The target is an ARC6/PARC6 family protein from Romeriopsis navalis, or possibly one domain of it. Its site spans helices and neighboring strands, mixing hydrophobic and charged side chains.

Target sequence: MNKATAQNVLQFWFAAKKAAFGPSHNTTKLAEILTEPRLSDWRSESIGAKQEALIIAYEHEMEVRAVEVDPDNPDQATITAFVREQRTYTKEDSPIDDRTDELVLNYSVVREAGQWKIKNW

The starting design, a 66-residue minibinder: QRSERERERKEAELERARARLAQFPPPQGESQSEEGAKFPYPPGNDYASALIALIRKLEEELENMQ

Here is the predicted structure of the unmutated complex.
């Protein structure tokens, strides 16, 4: 895994997140980019948000700062990234709040069947 | 009467949102951040954060209805 691959993984995660909490509450992309334990958590949260008619609209800026592949296991790595995330919360088509967060996150990633997935962060 | 029904509906929604939020673990400190961007957000991620926002909005609306 290199920085370009890490950027693609995180961009796919942001897209899956947008779909899971957007108007469709579509969780199908989550399994393509997440593994356990985070996969089950995010599926459940999307179902809950759909039941409440809660929508989250996201805007992301991201910079991969480091990628560290496990020296003993090339199928495991850590992605360190700066993420700026803007969230707009909507209930039943009415905006209720917004927030912006700036984080430095350490994503634990594993390669399963030739595909990198996020396990935890 | 009818305004009282609206208030009762908002109170019921607020209680349901609070009950759902209570199913998450309490917020646990701040996320580790690099070089001065650090902020807490609740465990259970973005649904819990949306519930907090909804609860605050409903509380504000109920206070404005007096």

All structures and outcomes here are inferred by computation, not measured. Edits are always in the binder, and each variant is compared with the template, the best design so far.

Initially, the binder's second helix sets Asp46 against target Arg87, Tyr47 against the target helix around Gly48, and Ala50, Ala53, Leu54 and Lys57 against the strands. Its first helix and connecting loop add flanking contacts.

Relative to the template, p.Ala53Tyr + p.Leu54Arg leaves the predicted association about the same. Tyr53 keeps alanine's contact with target Tyr89 and adds target Leu54. Arg54 abandons the leucine's partners, target Leu54, Lys91 and Ile96, for a hydrogen bond to Ser44 and a salt bridge to Glu45. The binder docks differently, and the template stays.

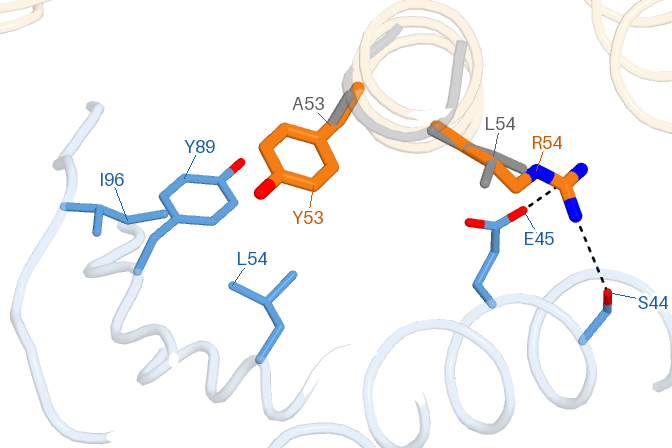
p.Ala53Tyr + p.Leu54Arg near target Ser44, Glu45 and Tyr89, with the old binder overlaid on the new pose, old side chains gray, new ones orange and target residues blue. The close-ups each come from a single predicted structure, whose polar contacts are dashed; some don't hold up in repeat predictions, and the text doesn't count them.

The p.Ser49His + p.Leu54His variant is expected to bind far more weakly than the template. Ser49 only grazed target Arg87 and Tyr89, whereas binder Leu54 made nonpolar contacts that a polar imidazole may replace poorly. The variant cannot be placed reliably, so this remains an inference.

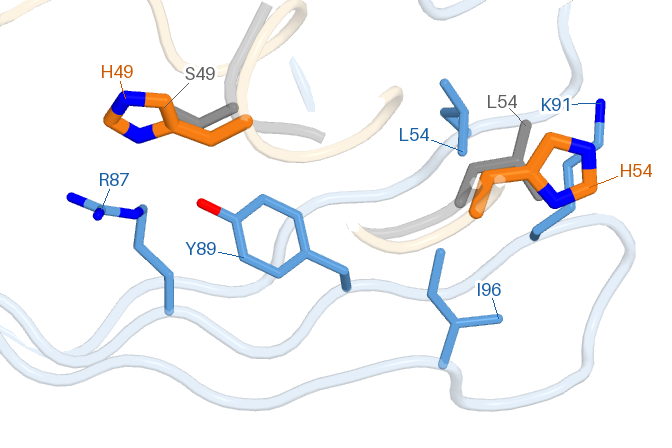
p.Ser49His + p.Leu54His with target Arg87, Tyr89, Lys91 and Ile96.

With p.Phe39Tyr + p.Asn45Tyr included, the binder is predicted to track the template closely. In the loop, Tyr39 firms up a faint contact with target Arg99. Tyr45 loses asparagine's glancing touch on target Glu45, which binder Phe24 now leans against. Neither edit is kept.

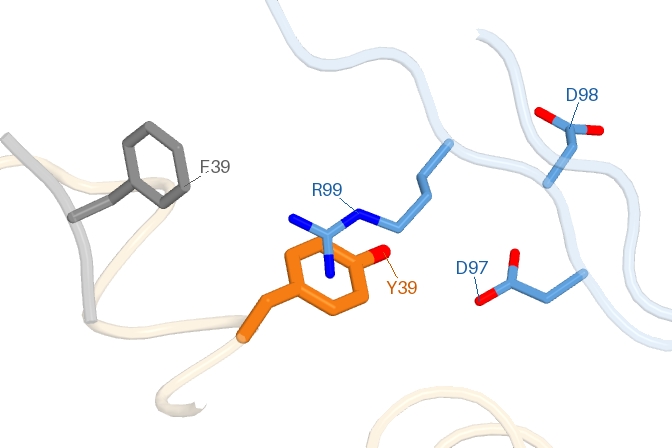
p.Phe39Tyr near target Asp97 and Arg99, with the old binder overlaid on the new pose.

For p.Phe39Trp + p.Asn45Asp + p.Ala50Ser, the predicted effect is strongly unfavorable, and no dependable binding mode emerges. Tryptophan enlarges a loop residue, Asp45 could repel target Glu45, and Ser50 puts a hydroxyl where alanine nestled against target Ile56 and Tyr89. Any of these might be responsible.

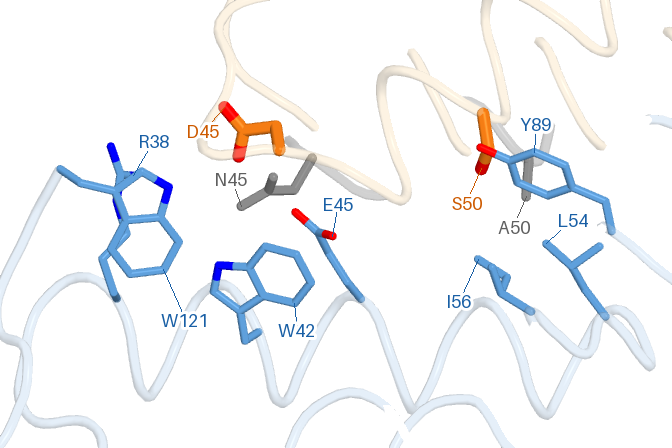
p.Asn45Asp + p.Ala50Ser with target Glu45, Ile56 and Tyr89.

Bottom line on p.Tyr47His + p.Leu54His: much poorer predicted binding. Tyr47 lay across target Glu45, Gly48, Ala49 and Leu54, hydrogen bonding to the Gly48 backbone. Histidine is shorter and more polar, so it may cover this patch badly. The new placement is uncertain, however, and His54 could account for the loss.

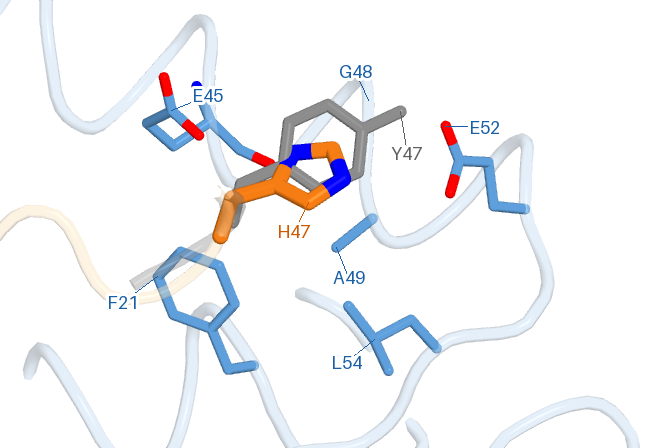
p.Tyr47His with target Glu45, Gly48, Ala49 and Leu54.

The model says p.Phe39Tyr + p.Tyr41Phe + p.Lys57Tyr strengthens the interface. Lys57, on the second helix, touched target Ile96; Tyr57 reaches both Ile96 and Lys91, although binder Leu54 lets go of Ile96. Tyr39 holds no lasting contact, and position 41 trades target Leu103 for a brush with Arg99. An aromatic ring against nonpolar side-chain surface plausibly explains the gain, but Tyr57 is not tested alone. All three edits enter the template.

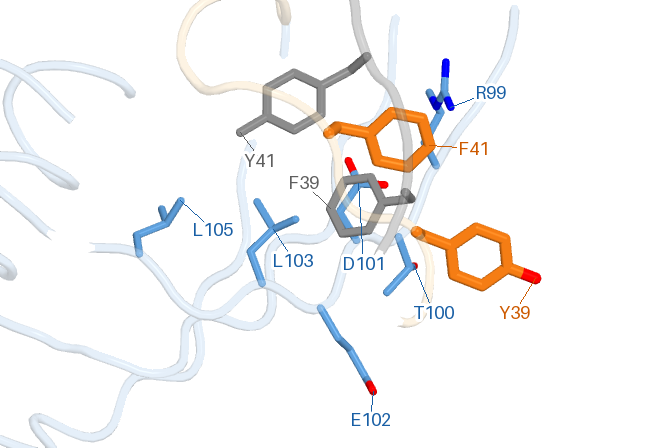
p.Phe39Tyr + p.Tyr41Phe with target Arg99 and Leu103.

Against this new template, p.Phe41Tyr + p.Ser49Gln hardly alters the computed association. Ser49 now hydrogen bonds to target Arg99, and the longer glutamine bonds to Arg87 and Tyr89 instead. Tyr41 finds no stable partner, while binder Pro40 picks up target Leu103. The exchanges seem to balance, and the template stands.

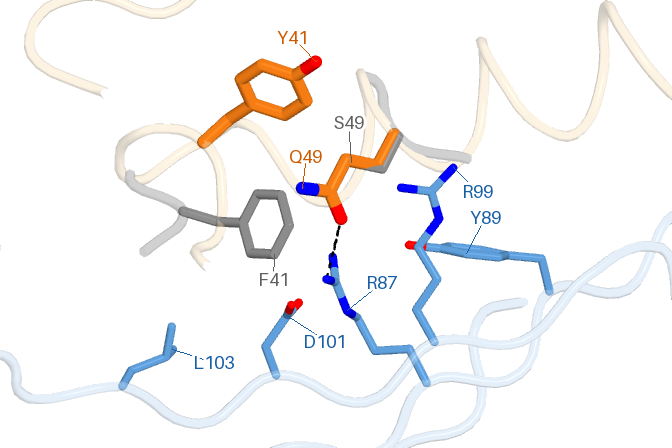
p.Phe41Tyr + p.Ser49Gln with target Arg87, Tyr89, Arg99 and Leu103.

The p.Phe24Arg + p.Ser49Ile variant is predicted to bind far more weakly. Arg24 turns a slight loop contact with target Glu45 into a salt bridge, and Ile49 swaps the Arg99 hydrogen bond for contact with target Tyr89. But the binder shifts: despite gains at target Trp121 and Ile96, its Tyr47, Ala50 and Ala53 lose target Phe21, Ile56 and Tyr89, respectively. Unseating the helix probably costs more than the new contacts return.

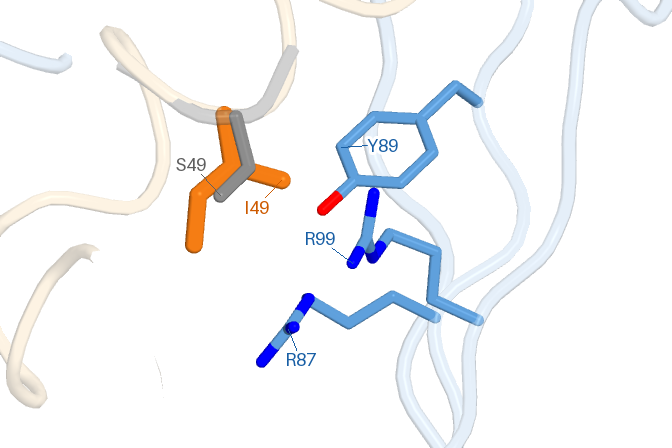
p.Ser49Ile with target Arg87, Tyr89 and Arg99.

Carrying p.Phe41Tyr + p.Gly44Asp + p.Ser49Asp, the binder is expected to match the template. Where the loop glycine skimmed target Trp42 and Trp121, Asp44 bonds to Trp121 and pairs with Arg38. Asp49 forms salt bridges to target Arg87 and Arg99, and Tyr41 again goes unpartnered. Stripping water from these charges may cancel the benefit of pairing them. The template is unchanged.

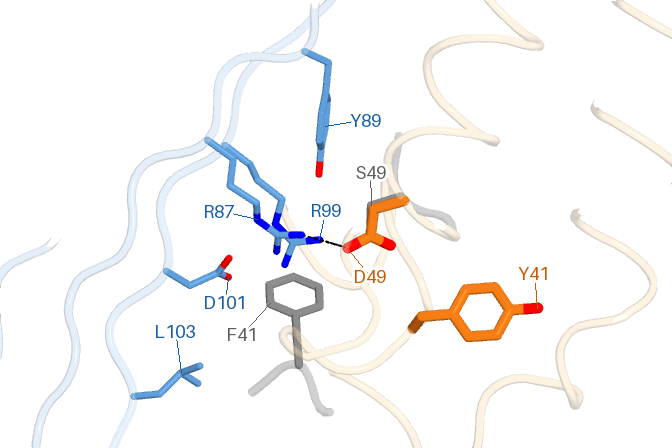
p.Phe41Tyr + p.Ser49Asp with target Arg87, Arg99 and Leu103.

The computed verdict on p.Asp46Tyr + p.Ala53His is strongly unfavorable, with no trustworthy docking. Asp46 paired with target Lys17 and Arg87, hydrogen bonded to Tyr58 and rested against Trp42. A bulky, neutral ring cannot supply those salt bridges. His53 might also crowd target Tyr89 and Ile96, though tyrosine was tolerated there in another pose.

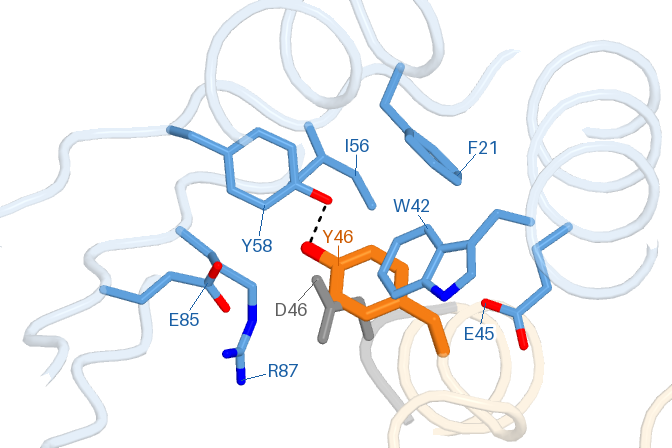
p.Asp46Tyr with target Trp42, Tyr58, Glu85 and Arg87.

For p.Tyr39Thr + p.Tyr47Asp, the upshot is far poorer predicted binding and an unresolved position on the target. Tyr39 had no regular partner to lose, so suspicion falls on Asp47. It removes the ring covering target Phe21, Gly48 and Ala49 and brings negative charge near Glu45.

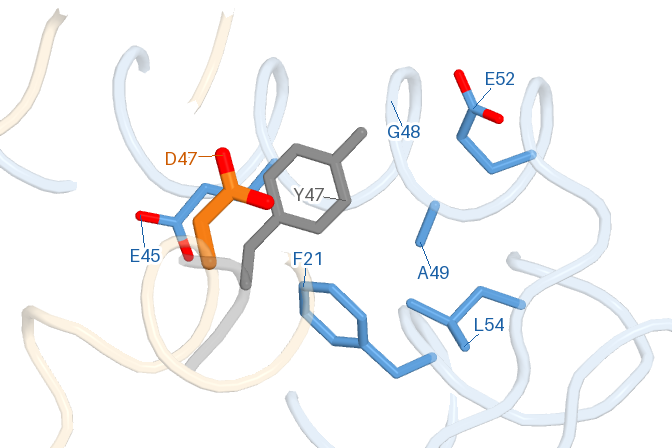
p.Tyr47Asp with target Phe21, Glu45, Gly48 and Ala49.

According to the model, p.Glu13Gln + p.Ser49Asn makes the interface stronger. Glu13, on the first helix, paired with target Lys91 but sat near the like-charged Glu92. Neutral Gln13 gives up the salt bridge and hydrogen bonds to Glu92. Asn49 only skims target Tyr89 and Arg99, and binder Tyr47 loses its bond to the target's Gly48 backbone. Relieved repulsion is a plausible explanation, though the edits are not separated. Both join the template.

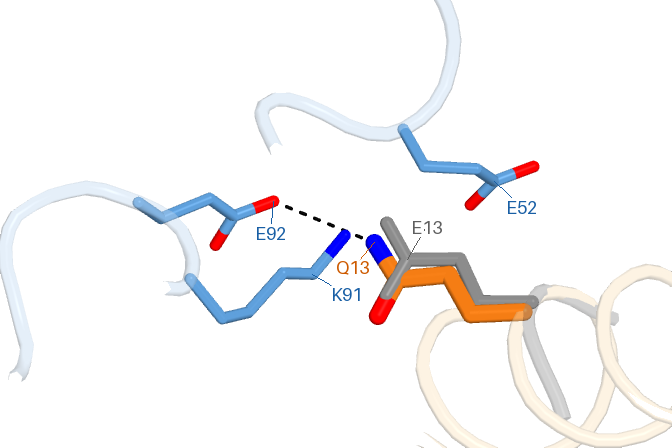
p.Glu13Gln with target Glu52, Lys91 and Glu92.

Compared with that template, p.Arg16Phe + p.Pro43Leu weakens the predicted association. In the loop, Leu43 extends proline's contact with target Leu103 to Asp101 and Leu105. On the first helix, Phe16 still touches target Glu52 but forfeits the salt bridge. Binder Tyr47 gains a bond to Glu52, while binder Arg20 loses target Gly48, Gln51 and Glu52. Losing Arg16's charge or proline's rigidity may outweigh the added contact.

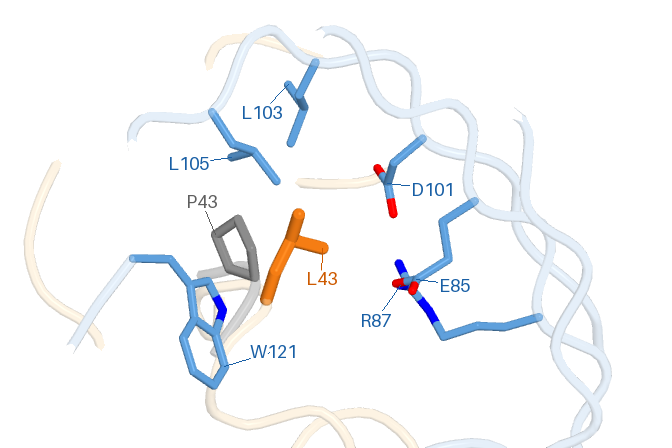
p.Pro43Leu with target Asp101, Leu103 and Leu105.

The p.Arg9Glu + p.Gln13Trp + p.Tyr47Phe variant should, by prediction, bind more weakly than the template. Reversing the charge at position 9 removes a salt bridge to target Glu92, and Trp13 lies against Lys91 and Glu92 without glutamine's hydrogen bond. Phe47 keeps most of tyrosine's contacts but leaves target Phe21, and binder Ala50 loses target Ile56. Lost polar pairing at Glu92 may contribute, so the missing hydroxyl cannot be singled out.

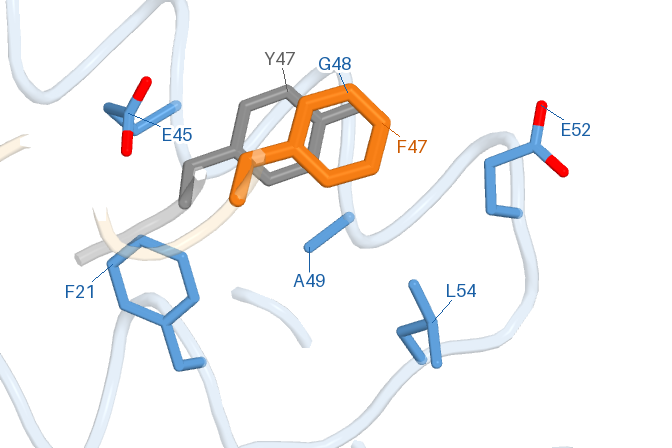
p.Tyr47Phe with target Phe21, Glu45, Gly48 and Leu54.

With p.Gly44Ala + p.Leu54Tyr, the binder is predicted to fall far short of the template, and its placement is unreliable. Alanine may restrict the loop near target Arg38 and Trp121, although aspartate was tolerated there. Binder Leu54 rested against target Lys91, and a rigid ring may fit poorly in its place, as the histidine variants also suggest.

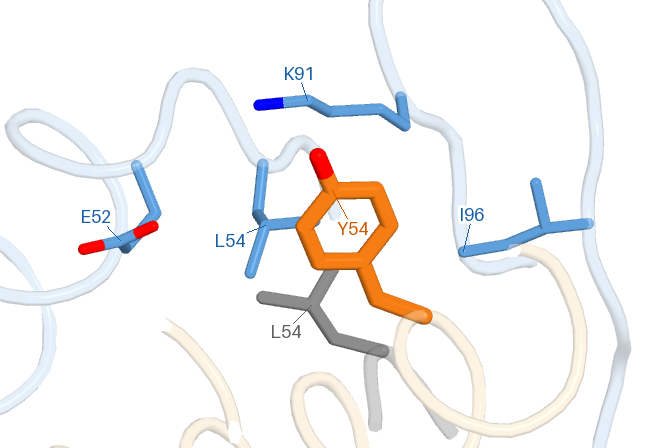
p.Leu54Tyr with target Glu52, Leu54, Lys91 and Ile96.

Bottom line on p.Phe24Tyr + p.Glu34Val: improved predicted binding. Phe24 merely brushed target Glu45, and tyrosine's hydroxyl now hydrogen bonds to it. Neither residue at loop position 34 holds a contact, so contacts cannot explain its role. Binder Gln13 gains a bond to target Lys91 and Tyr47 to the Gly48 and Ala49 backbones, while binder Arg20 loses target Gly48, Gln51 and Glu52. The new hydrogen bonds may account for the gain, and both edits are kept.

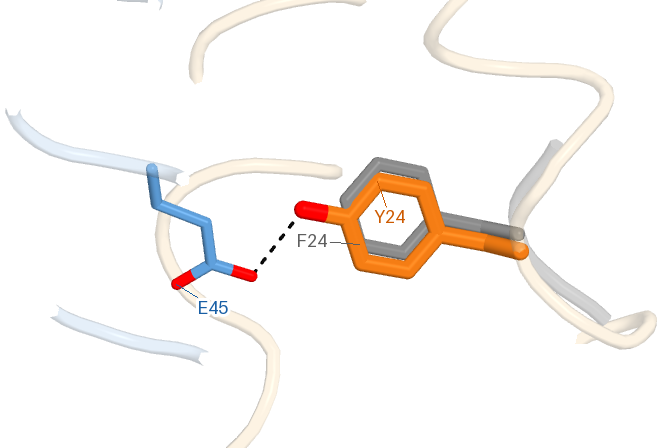
p.Phe24Tyr with target Glu45.

This variant is the overall best, carrying p.Glu13Gln + p.Phe24Tyr + p.Glu34Val + p.Phe39Tyr + p.Tyr41Phe + p.Ser49Asn + p.Lys57Tyr. Its interface is confidently modeled, and it is predicted to bind far better than the start.

Final sequence: QRSERERERKEAQLERARARLAQYPPPQGESQSVEGAKYPFPPGNDYANALIALIRYLEEELENMQ

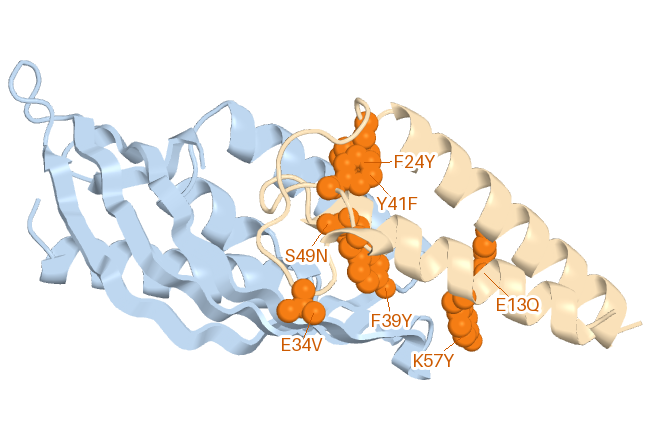
The whole final complex, with the target pale blue, the binder pale orange and side chains that differ from the start as orange spheres.

Since edits came in groups, preferences at single positions are inferences. The predictions favor an interface centered on the binder's second helix: Asp46 for target Arg87 and Tyr58, Tyr47 across target Phe21, Gly48 and Ala49, small Ala50 against target Ile56 and Tyr89, and Leu54 and aromatic Tyr57 beside target Lys91, with Tyr57 also covering Ile96. Position 49 accepts serine, asparagine, glutamine or aspartate.

Around this center, they favor partners for the target's glutamates: binder Arg9 and neutral Gln13 for Glu92, Arg16 for Glu52, and Tyr24 for Glu45. The binder loop adds Lys38 and Tyr39 at target Asp97, and Pro43 at target Leu103. They argue against removing the binder's Asp46 charge or Tyr47 ring, placing histidine or tyrosine at position 54, putting acids beside target Glu92, and gaining side contacts at the cost of unseating the second helix.